An acidic surface with hydrophobic patches poses a double problem: a binder must cover the nonpolar groups without stripping water from carboxylates that it leaves unpaired. The site here, on a 4Fe-4S ferredoxin-type domain-containing protein from Mucoromycotina, was of this kind, and the binder was a nanobody. All structures and binding outcomes were computed, not measured.

Target: MDTQFNHENDLQNCVDADYVTLNGFSFCTRHGLEVCEKCPIDSISDNNSKIEEMLTEKLSEEEIEKKWKGDSRSPFSVTKQWTRVGSGKPGCLEHKTVACPECFNWGDKILSDIQGKKKTKRAARKGKDKSNTRLE

Starting nanobody: QLQLVESGGGLVQPGGSLRLSCEASGSISDIKYMAWYRQAPGKQRELVAPIDKGGRTNYADSVKGRFTISRDNAKNTVYLQMNSLRPEDTAIYYCAAVQNDGYYSKKHWGKGTPVTVSS

In silico complex, binder last:
Amino acid sequence: MDTQFNHENDLQNCVDADYVTLNGFSFCTRHGLEVCEKCPIDSISDNNSKIEEMLTEKLSEEEIEKKWKGDSRSPFSVTKQWTRVGSGKPGCLEHKTVACPECFNWGDKILSDIQGKKKTKRAARKGKDKSNTRLE
Amino acid sequence: QLQLVESGGGLVQPGGSLRLSCEASGSISDIKYMAWYRQAPGKQRELVAPIDKGGRTNYADSVKGRFTISRDNAKNTVYLQMNSLRPEDTAIYYCAAVQNDGYYSKKHWGKGTPVTVSS
């Protein structure tokens, strides 16, 4: 196996754009990183603005102030492939769905983590999060 | 179509100051943020400071306390005030802007303005 996940030839890498926005969150197109030294980009603050809008709608100011980490959170990375779907918009590869809430669920994960002091059984705990996987 | 024009670079002695300007013109809608980058000879281009529409900024460690980025949203212009300049700050300084259409963003670069700090 010679080519280790070189995505430069994939559909993800065929667009003439430096960032892709997946369900409201922006990443470098080439590496799928929210913070990328090579491109370079840093989308944390921009993505946090989107998260904060959602949190303000769903949580009290007290919960947000106590639990929301803001810019000091760990950066996200893209773990599910995306491709251009019929309209040219980025859809998940598995479902061909623009802004797929299942594949591009960083907002839901943050909300669950803040509320997840009351975790449900569906959030089965694993030894590690896929966000620790080096996509590079 | 989006055009970025930098100005204010030049030759300055160590300890001096310069103020860079970058004006965006042309297709200026949907600019999410602008930033200054620099590239010294033989080195990779590095982020100096970004600034978003709300005025949020961040600075590379090497310039904190000496450089200040600011933005005039009405003029689509960003500034970089560079104080206490050092020979290590010698580089071509590039303005960048990120435009977003809701799904994709493209980073646009200016031509750069050279800054030389030399005694």

Numbering is sequential, not by an antibody scheme. In the starting model, the nanobody's CDR3 loop paired backbone to backbone with target Asp18, Tyr19 and Thr21, while its Lys32, Arg56 and Lys106 formed salt bridges with target Asp46, Glu52 and Asp16, respectively.

## Variant 1

The predicted effect of G102Y with Y104A was that binding got weaker. Binder Tyr104 had nestled among target Val15, Ala17, Val20, Trp82, Lys89 and Pro90, hydrogen-bonding to the Gly88 backbone. Alanine presumably left that pocket empty, but no reliable pose emerged, and G102Y may have contributed.

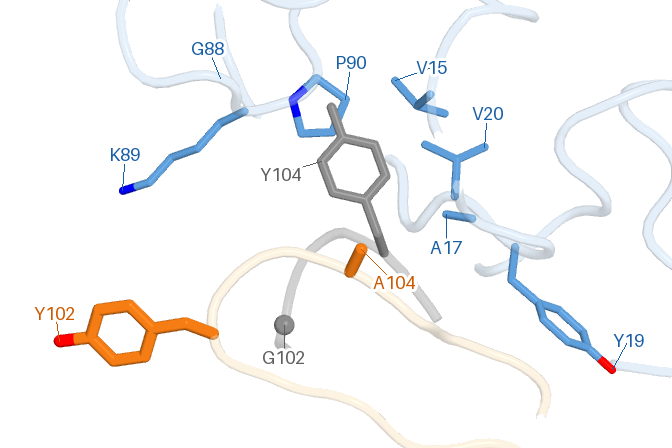
Y104A and G102Y laid onto the earlier pose near target Val15, Val20 and Pro90, with old side chains gray, new ones orange and target residues blue. Dashes in these pictures mark polar contacts in a single prediction; the description keeps to bonds found in a majority of the models.

## Variant 2

For Y104Q, the prediction was reduced binding. The complex could not be modelled with confidence, but this lone mutation suggested that a flexible amide could not replace the ring's broad packing surface.

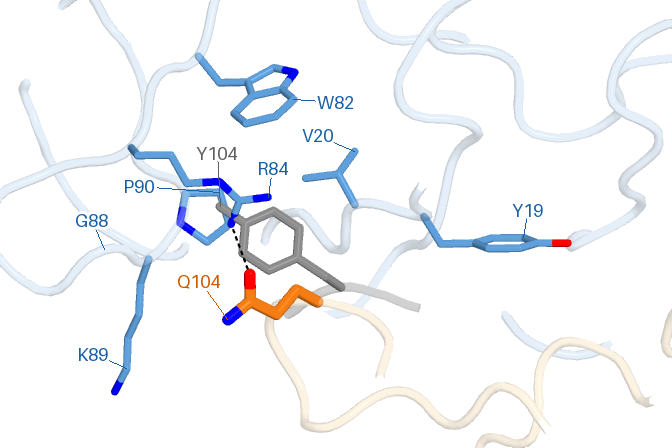
Y104Q with target Val20, Trp82 and Gly88.

## Variant 3

With Y103N and Y104T, the nanobody was predicted to bind less strongly than the best design so far. Binder Tyr103 had rested against target Lys89, Pro90 and Val98. Losing both rings probably cost packing, though the new pose was uncertain.

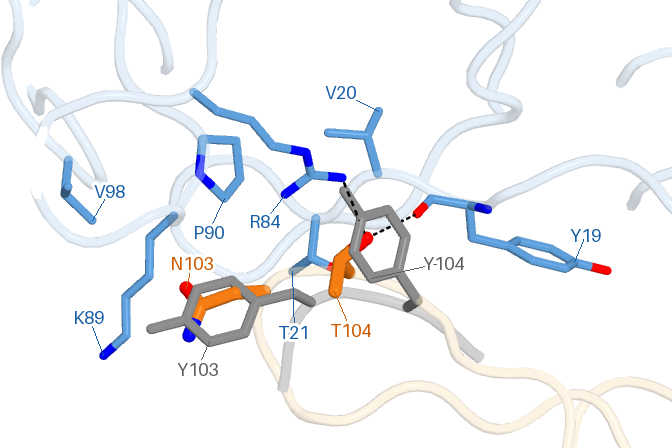
Y103N and Y104T with target Thr21, Pro90 and Val98.

## Variant 4

R56Y was expected to make binding neither stronger nor weaker and was not kept. Binder Arg56 had engaged target Glu52 and the Ser45 backbone, whereas tyrosine found no lasting partner. Those polar bonds may have gained little over contact with water.

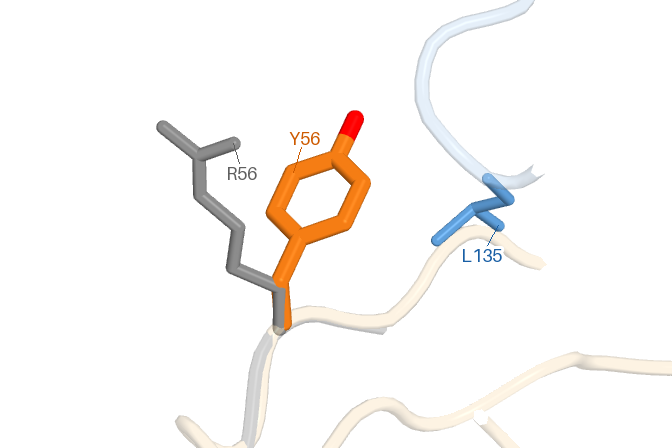
R56Y with target Leu135, the old binder laid onto the new pose.

## Variant 5

Next came Y103I with Y104M, predicted to reduce binding. No dependable pose was obtained, but hydrophobicity alone apparently could not replace the two flat rings against target Lys89 and Pro90.

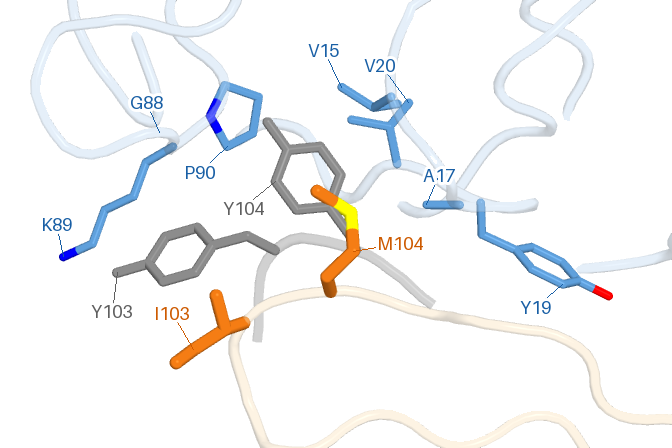
Y103I and Y104M laid onto the earlier pose near target Val20, Lys89 and Pro90.

## Variant 6

The Y33H and K53R variant was predicted to bind more strongly and became the best design so far. Binder Tyr33 had hydrogen-bonded to target Tyr19, whereas histidine bonded to target Asp46. Neither residue at binder position 53 made a stable contact, so the histidine's bond to a carboxylate was a plausible explanation, though the mutations were not separated.

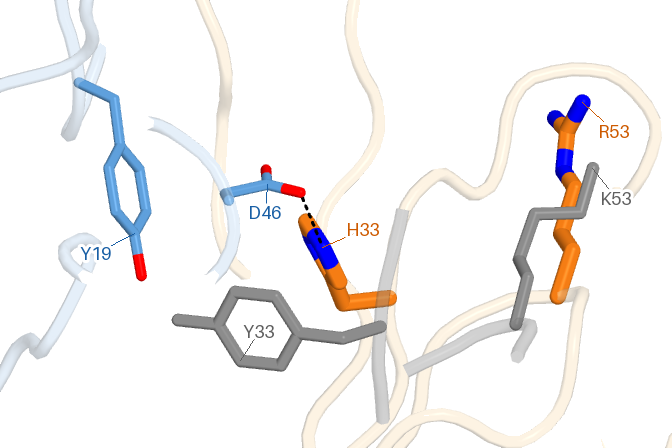
Y33H and K53R with target Tyr19 and Asp46.

## Variant 7

The expected effect of V98F was stronger binding, and it was carried forward. Both side chains lay against target Tyr19, but the larger phenylalanine probably covered it better. Binder His33 now touched that ring too.

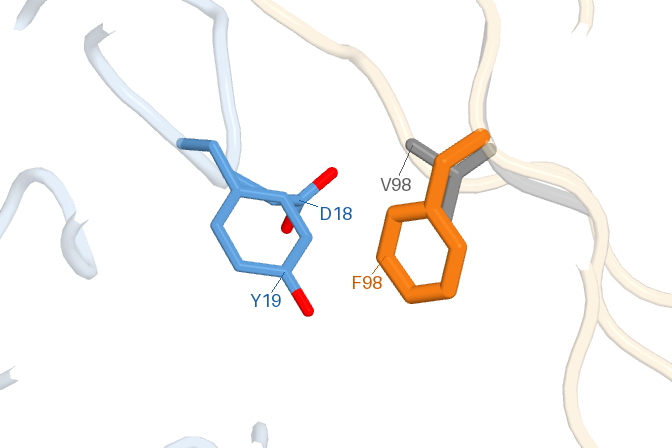
V98F with target Asp18 and Tyr19.

## Variant 8

For N58S with Y104W, the predicted call was reduced binding. Serine lost binder Asn58's hydrogen bond to target Asp42. Tryptophan kept the bond to target Gly88 but traded target Val15 for Arg84, suggesting a different fit. Either change could have been responsible.

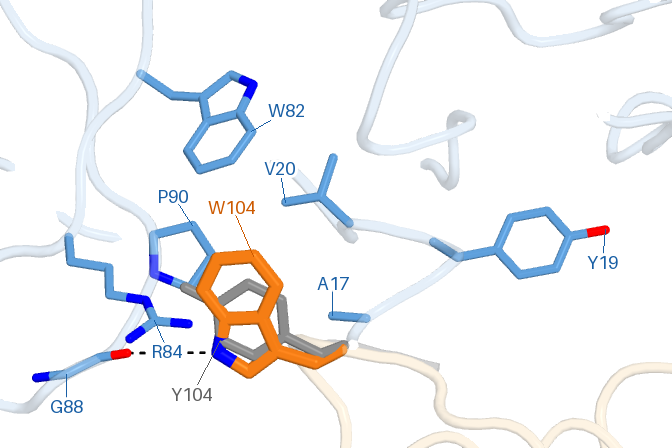
Y104W with target Val20, Trp82, Arg84 and Gly88.

## Variant 9

With N58Y and F98I, modelled binding fell below that of the best design so far. The bond to target Asp42 disappeared again. Isoleucine still met target Tyr19, but binder His33 left that ring, and binder Tyr37 released target Pro40.

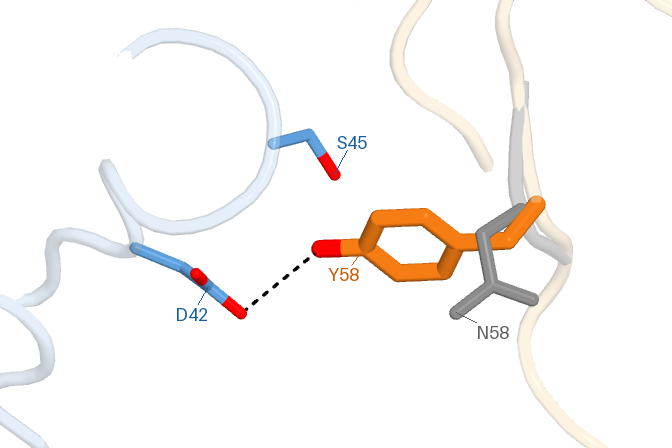
N58Y with target Asp42 and Ser45, the old binder laid onto the new pose.

## Variant 10

F98I with K107L was predicted to strengthen binding, and both were kept. Leucine preserved lysine's backbone bond to target Asp18 and joined binder Ile98 against target Tyr19, plausibly giving the ring a better nonpolar cover. Binder Lys32 also gained a hydrogen bond to target Ser26.

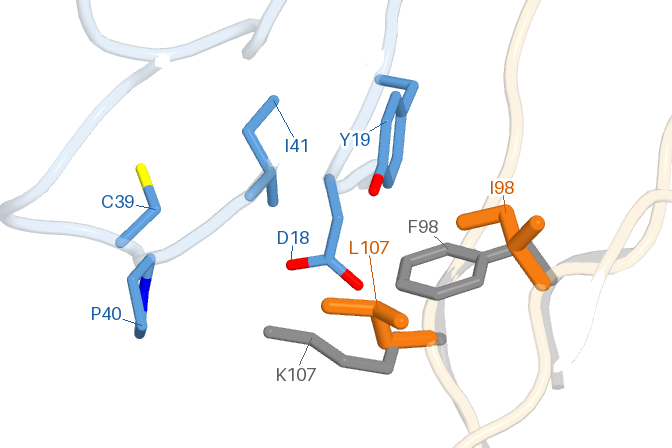
F98I and K107L with target Asp18, Tyr19 and Pro40.

## Variant 11

The prediction for H33N with D52S was reduced binding. Asparagine only grazed target Asp46, where histidine had packed and hydrogen-bonded, and serine lost binder Asp52's faint contacts with the same helix. A regained salt bridge from binder Lys32 to target Asp46 apparently did not compensate.

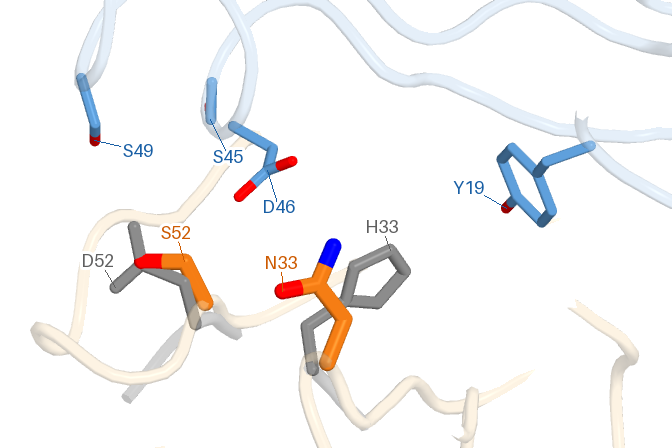
H33N and D52S with target Ser45, Asp46 and Ser49.

## Variant 12

The K32N and Y104E variant was predicted to bind far less strongly than the best design so far. It had no trustworthy pose. Burying a carboxylate in the tyrosine's largely nonpolar pocket would be costly, although binder Lys32's contacts with target Ser26 and Asp46 were also at stake.

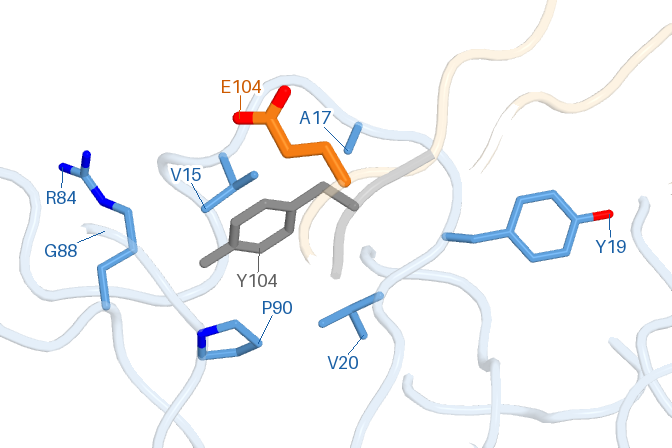
Y104E laid onto the earlier pose near target Val15, Val20 and Pro90.

## Variant 13

The predicted effect of R56Y with S105R was that binding got much weaker. Binder Arg105 kept serine's backbone bonds and leaned on target Tyr19, but the pose shifted and CDR1 lost bonds to target Ser26 and Asp46. R56Y alone had been neutral, casting suspicion on S105R, though binder Arg56 now had salt bridges to both target Glu52 and Asp71 to lose.

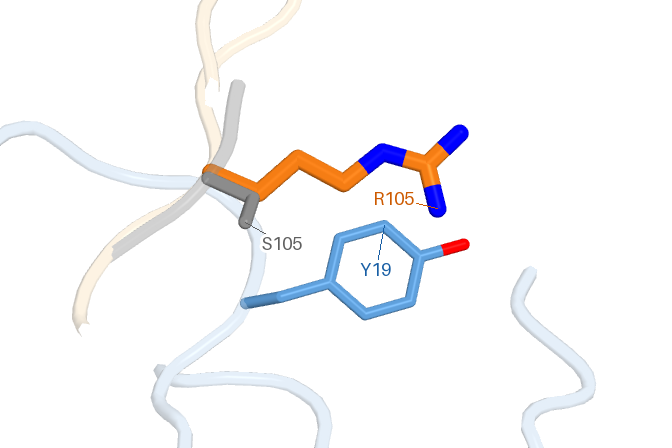
S105R with target Tyr19.

## Variant 14

G102E with S105G drew a prediction of reduced binding. Glutamate, like the glycine it replaced, only brushed target Thr21, and binder Gly105 kept the backbone pairing. The contacts did not explain the result, though glycine may have loosened the strand.

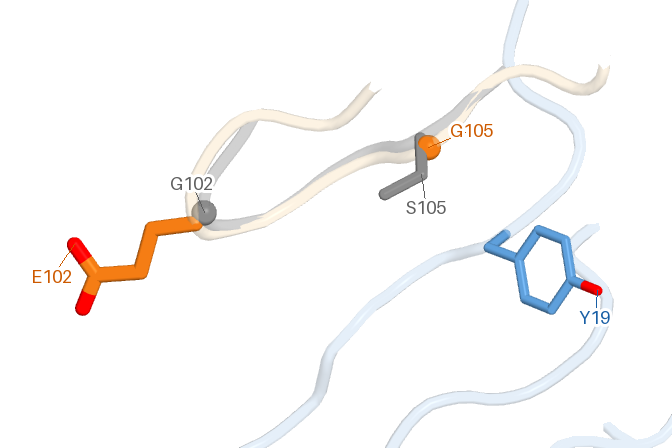
G102E and S105G with target Tyr19.

## Variant 15

With H33I and L107S, computed binding was far weaker than in the best design so far. Isoleucine could not hydrogen-bond to target Asp46 and, in a shifted pose, lay against target Phe5 and Ile41. Binder position 107 lost its backbone bond to target Asp18, and both it and binder Ile98 left target Tyr19.

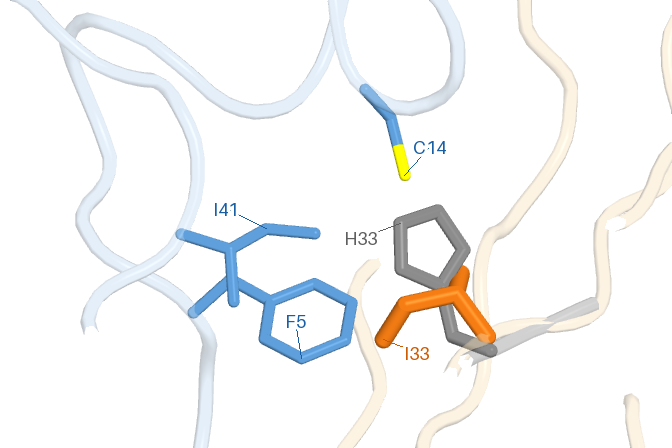
H33I with target Phe5, Cys14 and Ile41, the old binder laid onto the new pose.

## Variant 16

I98F with L107W was expected to weaken binding greatly. Tryptophan reached target Pro40 and Ile41 instead of Tyr19, the pose moved, and binder Lys32 and Tyr37 lost hydrogen bonds. Since phenylalanine had helped earlier, the tryptophan, or the two rings together, probably crowded the site.

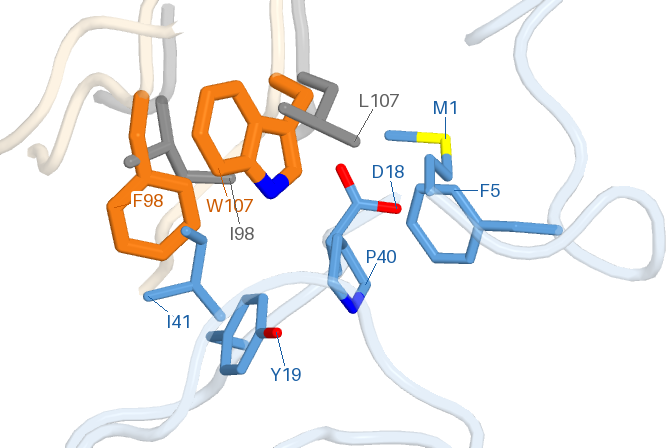
I98F and L107W with target Tyr19, Pro40 and Ile41, the old binder laid onto the new pose.

## Variant 17

For I98T, the predicted call was reduced binding. Threonine still touched target Tyr19, but its smaller, more polar side chain presumably buried less of the ring.

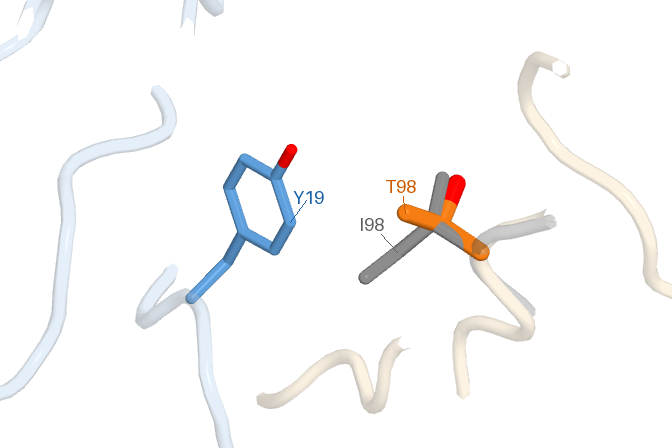
I98T with target Tyr19.

## Variant 18

The I98L and G102P variant was predicted to bind far more strongly than the best design so far, and both mutations were kept. The contacts did not explain the gain: leucine still lay against target Tyr19, and proline merely skimmed target Thr21. Proline may have stiffened CDR3 in its bound shape, or leucine may have fitted better; neither was tested alone.

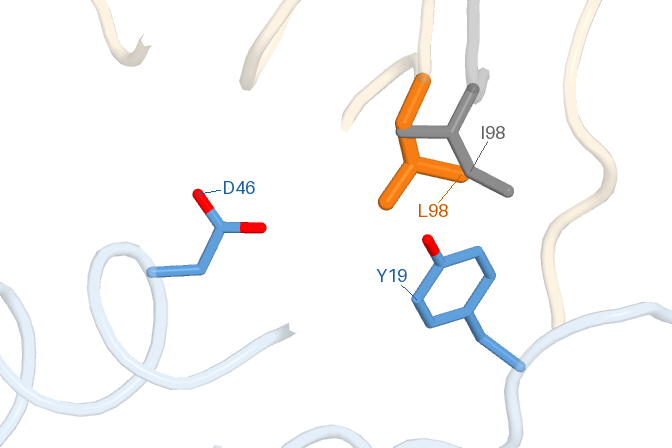
I98L with target Tyr19 and Asp46.

## What this target wants

Variant 18 was the best overall, carrying Y33H, K53R, V98L, G102P and K107L, and was predicted to bind far better than the start.

Final nanobody: QLQLVESGGGLVQPGGSLRLSCEASGSISDIKHMAWYRQAPGKQRELVAPIDRGGRTNYADSVKGRFTISRDNAKNTVYLQMNSLRPEDTAIYYCAALQNDPYYSKLHWGKGTPVTVSS

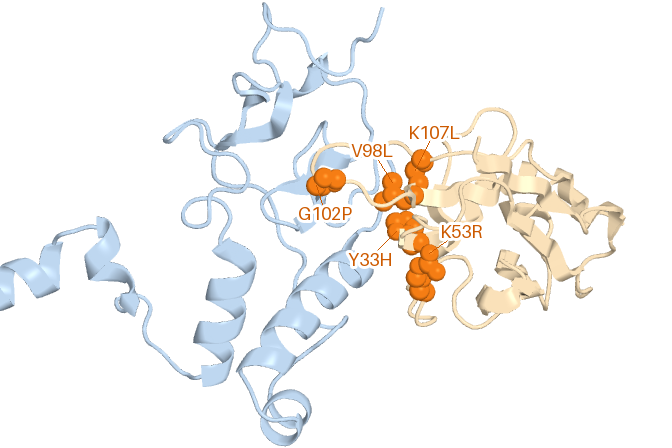
The final complex, with the target pale blue, the binder pale orange and side chains that differ from the start as orange spheres.

The predictions favored a CDR3 paired with the target backbone around Tyr19, with binder Tyr104 filling the neighboring pocket and Tyr103 beside it. Every variant that replaced Tyr104 fared worse. Target Tyr19 was best served by medium-sized hydrophobic side chains at binder positions 98 and 107, in a loop with proline at 102 and serine at 105.

Around that core, the predictions favored hydrogen-bonding partners for the carboxylates: binder His33 for target Asp46 and binder Asn58 for target Asp42, though neither position was mutated alone. Binder Arg56 looked replaceable, at least early on. The predictions argued against small or polar replacements at binder positions 98 and 104 and, from paired mutations only, against glycine or arginine at 105 and serine or tryptophan at 107.